# A nanobody against the helix, strands and loops of a cystatin

The nanobody covered a surface made of one helix, the neighbouring strands and their connecting loops. Its target was a cystatin domain-containing protein from Unidentata.

Target sequence: MMAGGLSTPKPATPEVQAIAEQVKAQLEAKVNQSCPIYEAVSYCLQVVAGTNYFIKVHVGPGEKDFAHLRVFEALPVYGGQVELAGFQLGKTRDEPIAYF

Starting binder sequence: EVQLLESGGGEVQPGGSLRLSCAASGFTFRIFVMSWYRQAPGKQREWVSTINILGVTHYAESVKGRFTISRDNAKNTLYLQMSSLRAEDTAVYYCAARDISRYYTPSTVDEGADYWGQGTLVTVKP

In silico complex, binder last:
């Protein structure tokens, strides 16, 4: 049993931004709002039967306009879907990503 | 035109090692999830290993500890380092690429791949 197996936070890369883009529409639908600012800032990983990404995304100009997204990427052999599995709004730039 | 060109196959004795390469062109390699599959004569193609766009790796149970998948995004190349080879590893090995932006194809029709290579034969001699 894994107990809190998030990786050390790392700065986002263009690849992480690409993962975040795959779930942007899903986030917008859940919050009923467009996100014209949508920049991945940092991330953690959790290895499962696929990958969970915990991504801090800058979503607006305010101090609390950061979100933490949990994004699940299935292995291609199992379908390969990328889904927004959870999110937390109202975060700050320096607030650490925690498991959720 | 998308191309996936496997190389490095050949004959090897049991317990030996081989390194497979897959040279990719015609697409943005760094945002594709890359996989190896294999197909032994008379059997269905089976998944071997996957490396995602951040370098996270997964392996089929039958190859864990013996095979290592890696990628070099600067060279658009996928690798499979195979060691401790066994007779049951004899198969044609295929490179496969899945565009991350084409998600939500829920059936096994894609088996995790938008593009397939032609394959390279690995033979482990008795």
């Amino acid at each position: 049993m894994m107990a809190g197996g998030l990786s050390t936070p790392k700065p986002a890369t263009p690849e992480v931004q690409a993962i975040a883009e795959q779930v942007k529409a899903q986030l917008e639908a859940k919050v009923n709002q467009s996100c014209p600012i949508y920049e991945a800032v940092s991330y953690c990983l959790q290895v499962v039967a696929g990958t969970n990404y915990f991504i801090k995304v800058h979503v607006g100009p305010g101090e609390k306009d950061f979100a933490h997204l949990r994004v699940f990427e299935a292995l291609p052999v199992y379908g390969g879907q990328v889904e927004l599995a959870g999110f937390q709004l109202g975060k700050t730039r320096d607030e650490p990503i925690a498991y959720f | 035109e998308v191309q996936l060109l496997e190389s490095g196959g050949g004959e090897v004795q049991p317990g030996g090692s081989l390194r497979l390469s897959c040279a990719a062109s015609g697409f943005t390699f760094r945002i594709f999830v890359m996989s190896w599959y294999r197909q032994a004569p008379g059997k269905q193609r089976e998944w071997v290993s996957t490396i995602n766009i951040l370098g996270v790796t997964h392996y089929a149970e039958s190859v864990k500890g013996r095979f290592t998948i890696s990628r070099d995004n600067a060279k658009n190349t996928l690798y499979l380092q195979m060691s401790s080879l066994r007779a049951e590893d004899t198969a044609v090995y295929y490179c496969a690429a899945r565009d991350i932006s084409r998600y939500y194809t829920p059936s096994t029709v894609d088996e995790g791949a938008d593009y397939w290579g032609q394959g390279t034969l690995v033979t482990v001699k008795p």

On the target, the helix presented Glu15, Val16, Ile19 and Gln22, the strands supplied Tyr43, Val47, Tyr53 and Glu73, and one loop carried the nonpolar run Leu75, Pro76 and Val77. The binder met this surface with its three variable loops, CDR1 to CDR3, and framework residue Trp47.

All structures and binding outcomes here were computed, not measured. Each trial was compared with the baseline, the best design up to that point.

## Along the helix and its borders

Trial 1, R30K/I100N, ranked worse than the start. In the baseline, CDR1's Arg30 formed a salt bridge with target Glu15, while CDR3's Ile100 grazed target Ile19, Gln22 and Val82. The variant could not be placed reliably, and this trial did not separate the two edits.

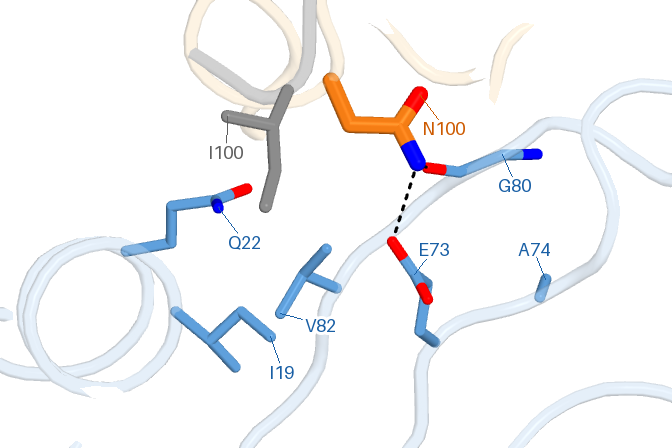
I100N is shown near target Ile19, Gln22, Glu73 and Val82, with the old side chain gray, the new one orange and the target residues blue. Throughout, dashed lines are the polar contacts of just the one model drawn; the text counts only contacts that most of the models share.

In trial 2, I53K in CDR2 was predicted to weaken binding greatly. Ile53 had rested against Glu15 and Ile19 of the target helix, and the lysine variant yielded no dependable pose. Although lysine can pair with glutamate, the site probably needed nonpolar packing more than another charge.

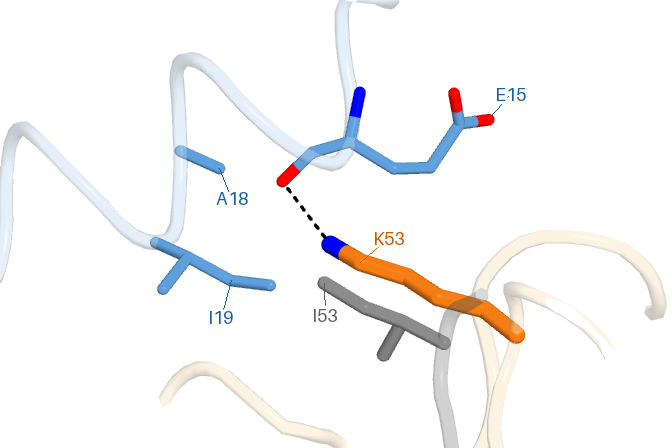
I53K is shown beside target Glu15, Ala18 and Ile19.

Trial 3, S35V/I100T, ranked far lower. CDR1's Ser35 had only brushed target Pro76, and binder Ile100 had made similarly light contacts. With no trustworthy model of the new complex, these contacts did not explain so large a drop.

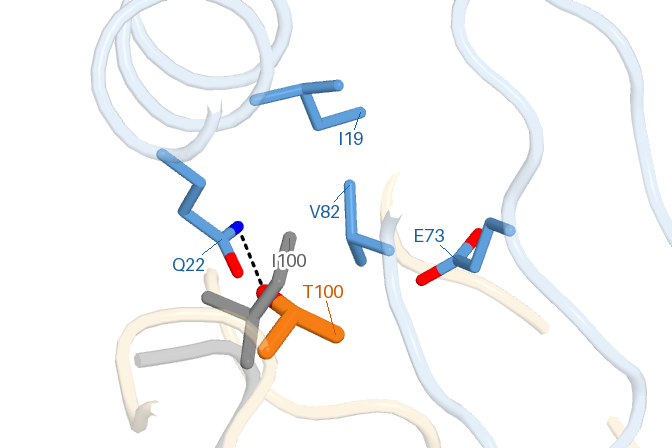
I100T appears with target Ile19, Gln22, Glu73 and Val82.

With S101R in trial 4, computed binding went up. This CDR3 serine had scarcely reached target Gln22, whereas arginine packed against it. The longer side chain plausibly spanned a gap to the helix, and S101R was carried into the baseline.

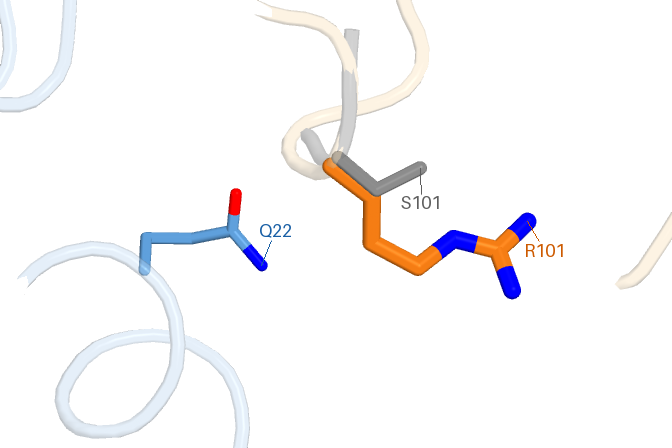
S101R is shown with target Gln22.

## Across the helix, strands and loops

Trial 5, L54F, was predicted to be very harmful. CDR2's Leu54 had nestled between helix and strands, among target Glu15, Val16, Ile19, Tyr43 and Tyr53. No reliable pose emerged for the variant. Phenylalanine is also hydrophobic, so its larger, rigid ring was the likely problem.

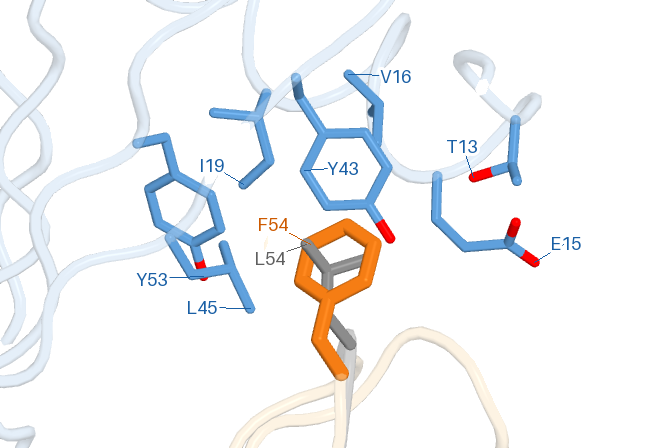
L54F is shown among target Glu15, Val16, Ile19, Tyr43 and Tyr53.

Trial 6 combined R30K/G112L and ranked lower. Binder Lys30 kept the salt bridge to target Glu15. In CDR3, Gly112 had lightly touched target Pro76, whereas Leu112 leaned on target Val77, and binder Pro106 gained packing against target Gly79. Added contact was not enough, perhaps because arginine's broader charged group or glycine's backbone freedom mattered more.

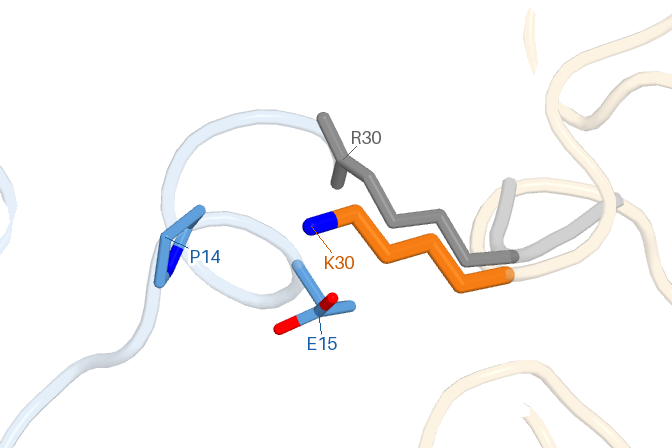
R30K appears beside target Pro14 and Glu15.

N52K, in trial 7, sent computed binding sharply down. CDR2's Asn52 had hydrogen-bonded to target Thr51, Tyr53 and Glu73, and the variant had no convincing placement. A short amide both donates and accepts hydrogen bonds, a role that the long, donor-only lysine presumably could not fill.

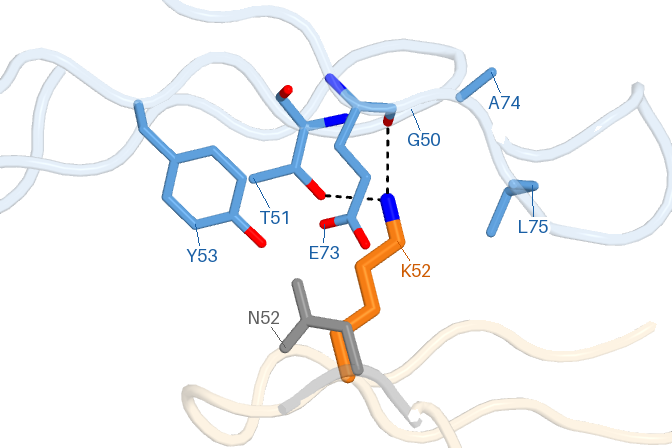
N52K is shown with target Thr51, Tyr53 and Glu73.

Trial 8, I31L in CDR1, was predicted to be helpful and joined S101R in the baseline. Ile31 had made no consistent target contact, while leucine just reached target Glu15 and Ala18. Meanwhile, binder Arg98 lost its hydrogen bond to the backbone of target Gly79. Leucine may have fitted the helix better, though such faint contacts explained little.

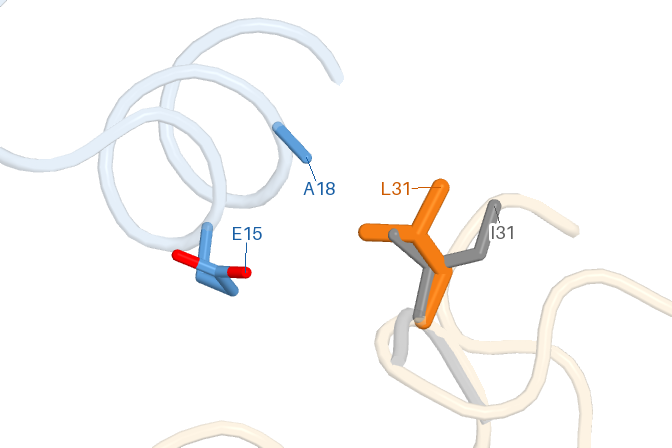
I31L appears near target Glu15 and Ala18.

## The strand beside CDR2

In trial 9, V56I/E111G ranked worse. CDR2's Val56 had packed against target Val47, but isoleucine met target Leu45 instead. CDR3's Glu111 had skimmed target Pro76 and Val77, and glycine retained only the touch on Pro76. Binder Arg98 regained its bond to target Gly79 and settled against Gly80. Shifted strand packing or a looser CDR3 could have outweighed those gains.

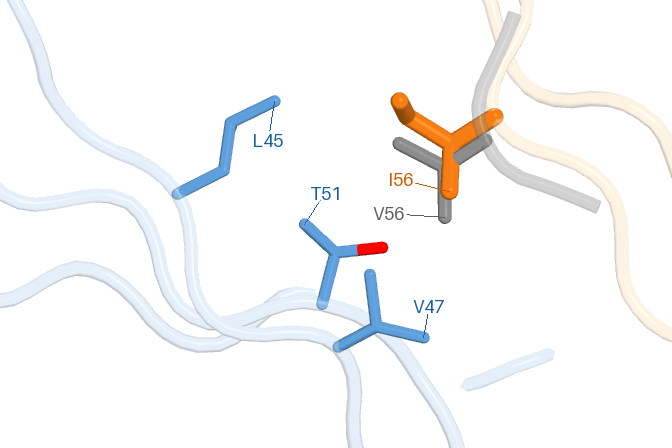
V56I is shown with target Leu45, Val47 and Thr51.

Trial 10, V56Y, was predicted to weaken binding substantially. Where the binder's compact valine had sat against target Val47, tyrosine gave no credible complex. This suggested little room for a bulky ring beside the strand, and Val56 stayed.

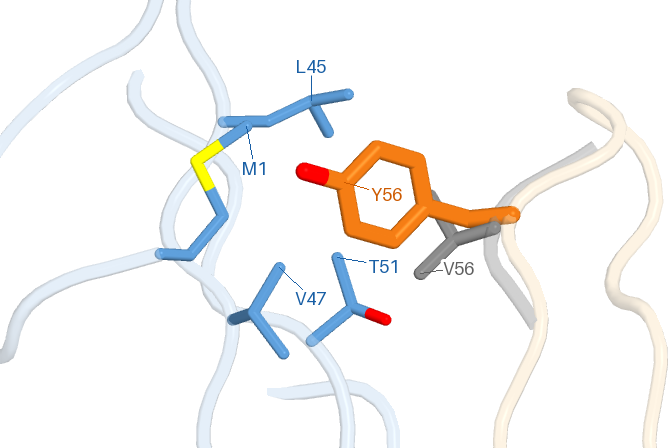
V56Y appears with target Met1, Leu45, Val47 and Thr51.

## CDR3 and the helix–strand junction

T105A, in trial 11, was predicted to be harmless, ranking about level with the baseline. Neither side chain at this CDR3 position held a steady target contact, which probably accounted for the tolerance. Binder Tyr103 gained packing against target Gln81 without evident benefit, and the edit was not kept.

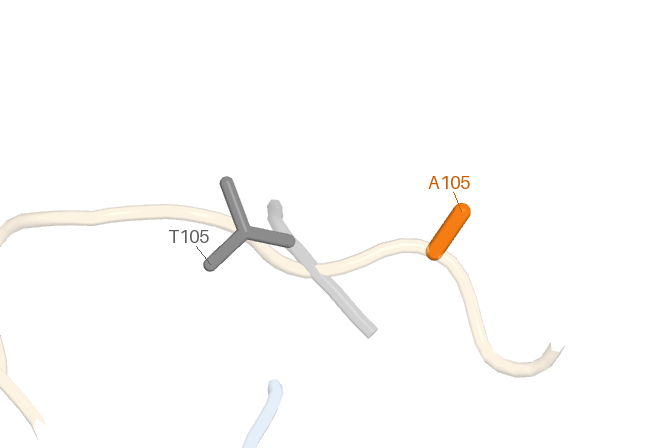
T105A is shown with the old binder laid onto the new pose and no target residue close enough to draw.

Trial 12 made I100N alone and ranked far worse. In this baseline, binder Ile100 packed against target Glu73 and Val82. Asparagine instead hydrogen-bonded to target Gln22 and Glu73, with its backbone also bonding to Gln22, and binder Arg98 gained packing on target Gly80. However, binder Asn52 lost its bond to target Thr51, and binder Val56 and His58 lost their packing on target Val47. The new polar bonds apparently could not repay the lost nonpolar fit and the disturbance to CDR2.

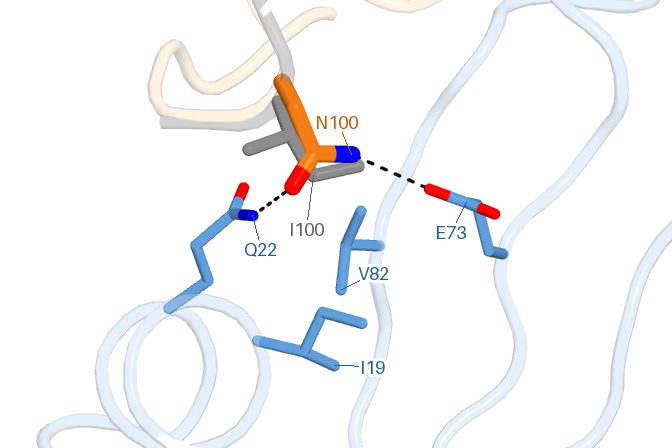
I100N is shown among target Ile19, Gln22, Glu73 and Val82.

After R102Q/Y103H in trial 13, computed binding was essentially unchanged. Binder position 102 grazed target Gln22 with either side chain, while His103 gave up tyrosine's faint contact there. Binder Arg98 recovered its bond to target Gly79. Both edited CDR3 positions seemed peripheral, and the baseline stood.

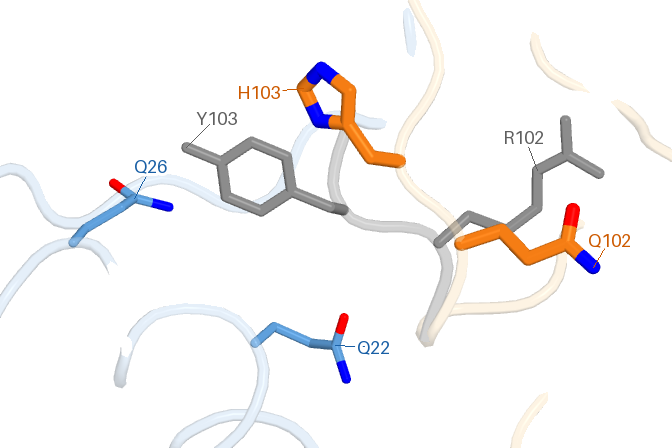
R102Q/Y103H appears with target Gln22 and Gln26.

Trial 14, L54F/H58T in CDR2, was predicted to be strongly harmful. Leu54 had occupied the helix–strand junction, while His58 had lain against target Val47, Gly50 and Leu75 and hydrogen-bonded to the backbone of Val48 and Gly50. The variant could not be positioned with confidence. Because L54F alone had already ranked far lower, the effect of H58T remained unknown.

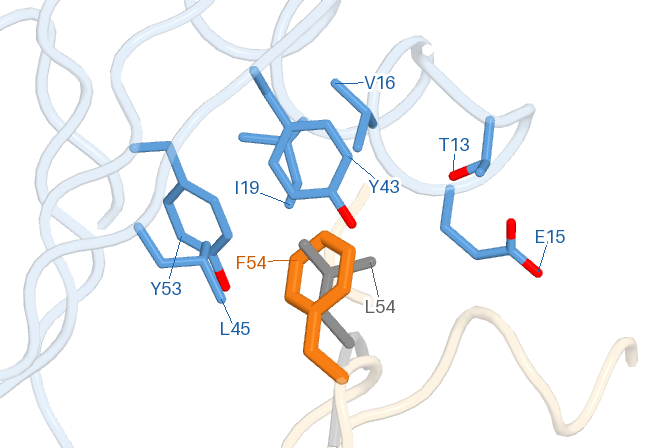
L54F is shown near target Val16, Ile19, Tyr43 and Tyr53.

In trial 15, Y103K/A113I in CDR3 was predicted to strengthen binding, and both edits entered the baseline. Lys103 brushed target Gln22 as tyrosine had, and Ile113 just reached target Pro76, whereas alanine had lacked a steady contact. Binder Arg98 regained its bond to the backbone of target Gly79 and packed on Gly80. CDR3 may have sat better against this loop, but neither edit could be credited alone, and similar Arg98 contacts had accompanied a lower rank in trial 9.

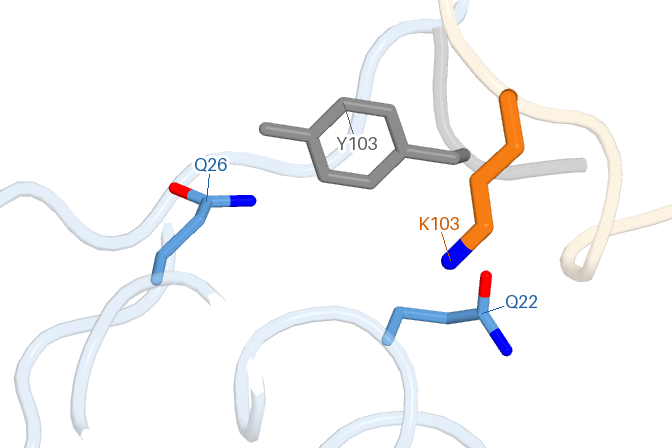
Y103K appears beside target Gln22 and Gln26.

Trial 16, L54Y/I100T, ranked much lower. Binder Leu54 had fitted among target Glu15, Val16, Ile19, Tyr43 and Tyr53, and binder Ile100 against target Glu73 and Val82. No dependable pose was obtained. A ring at 54 and a polar residue at 100 both echoed earlier losses, so either could have contributed.

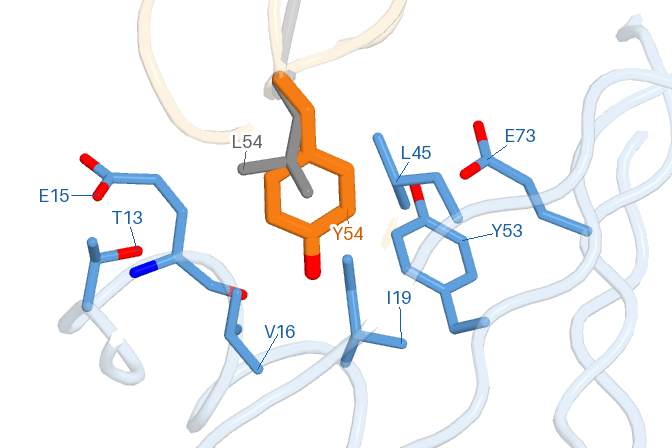
L54Y is shown with the variant laid onto the earlier design's pose, near target Glu15, Val16, Ile19 and Tyr53.

## The whole interface

The best design came from trial 15 and carried I31L/S101R/Y103K/A113I. It ranked far higher than the start, and its interface was predicted with moderate confidence.

Final binder sequence: EVQLLESGGGEVQPGGSLRLSCAASGFTFRLFVMSWYRQAPGKQREWVSTINILGVTHYAESVKGRFTISRDNAKNTLYLQMSSLRAEDTAVYYCAARDIRRKYTPSTVDEGIDYWGQGTLVTVKP

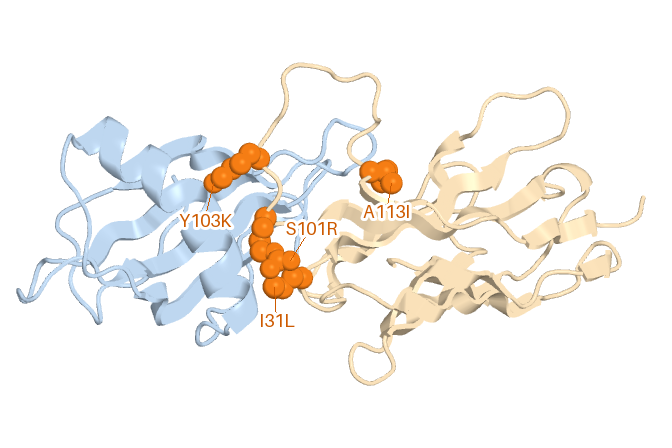
The final complex shows the target in pale blue, the binder in pale orange and the I31L/S101R/Y103K/A113I side chains as orange spheres.

The predictions favored a closely fitted CDR2: a small amide at 52 for the target's polar strand residues, aliphatic Ile53 and Leu54 against the helix, and compact Val56 on the strand. In the model, binder His58 and Arg98 bonded to target loop backbones, Arg30 paired with target Glu15, and binder Val33, Trp47 and Thr50 covered the nonpolar loop around target Pro76.

Beyond that core, the predictions favored a binder with nonpolar isoleucine at 100, a long arginine at 101 reaching target Gln22, leucine at 31, and Lys103 together with Ile113. They argued against lysine at 52 or 53, aromatic rings at 54 or 56, and trading the packing at 100 for hydrogen bonds.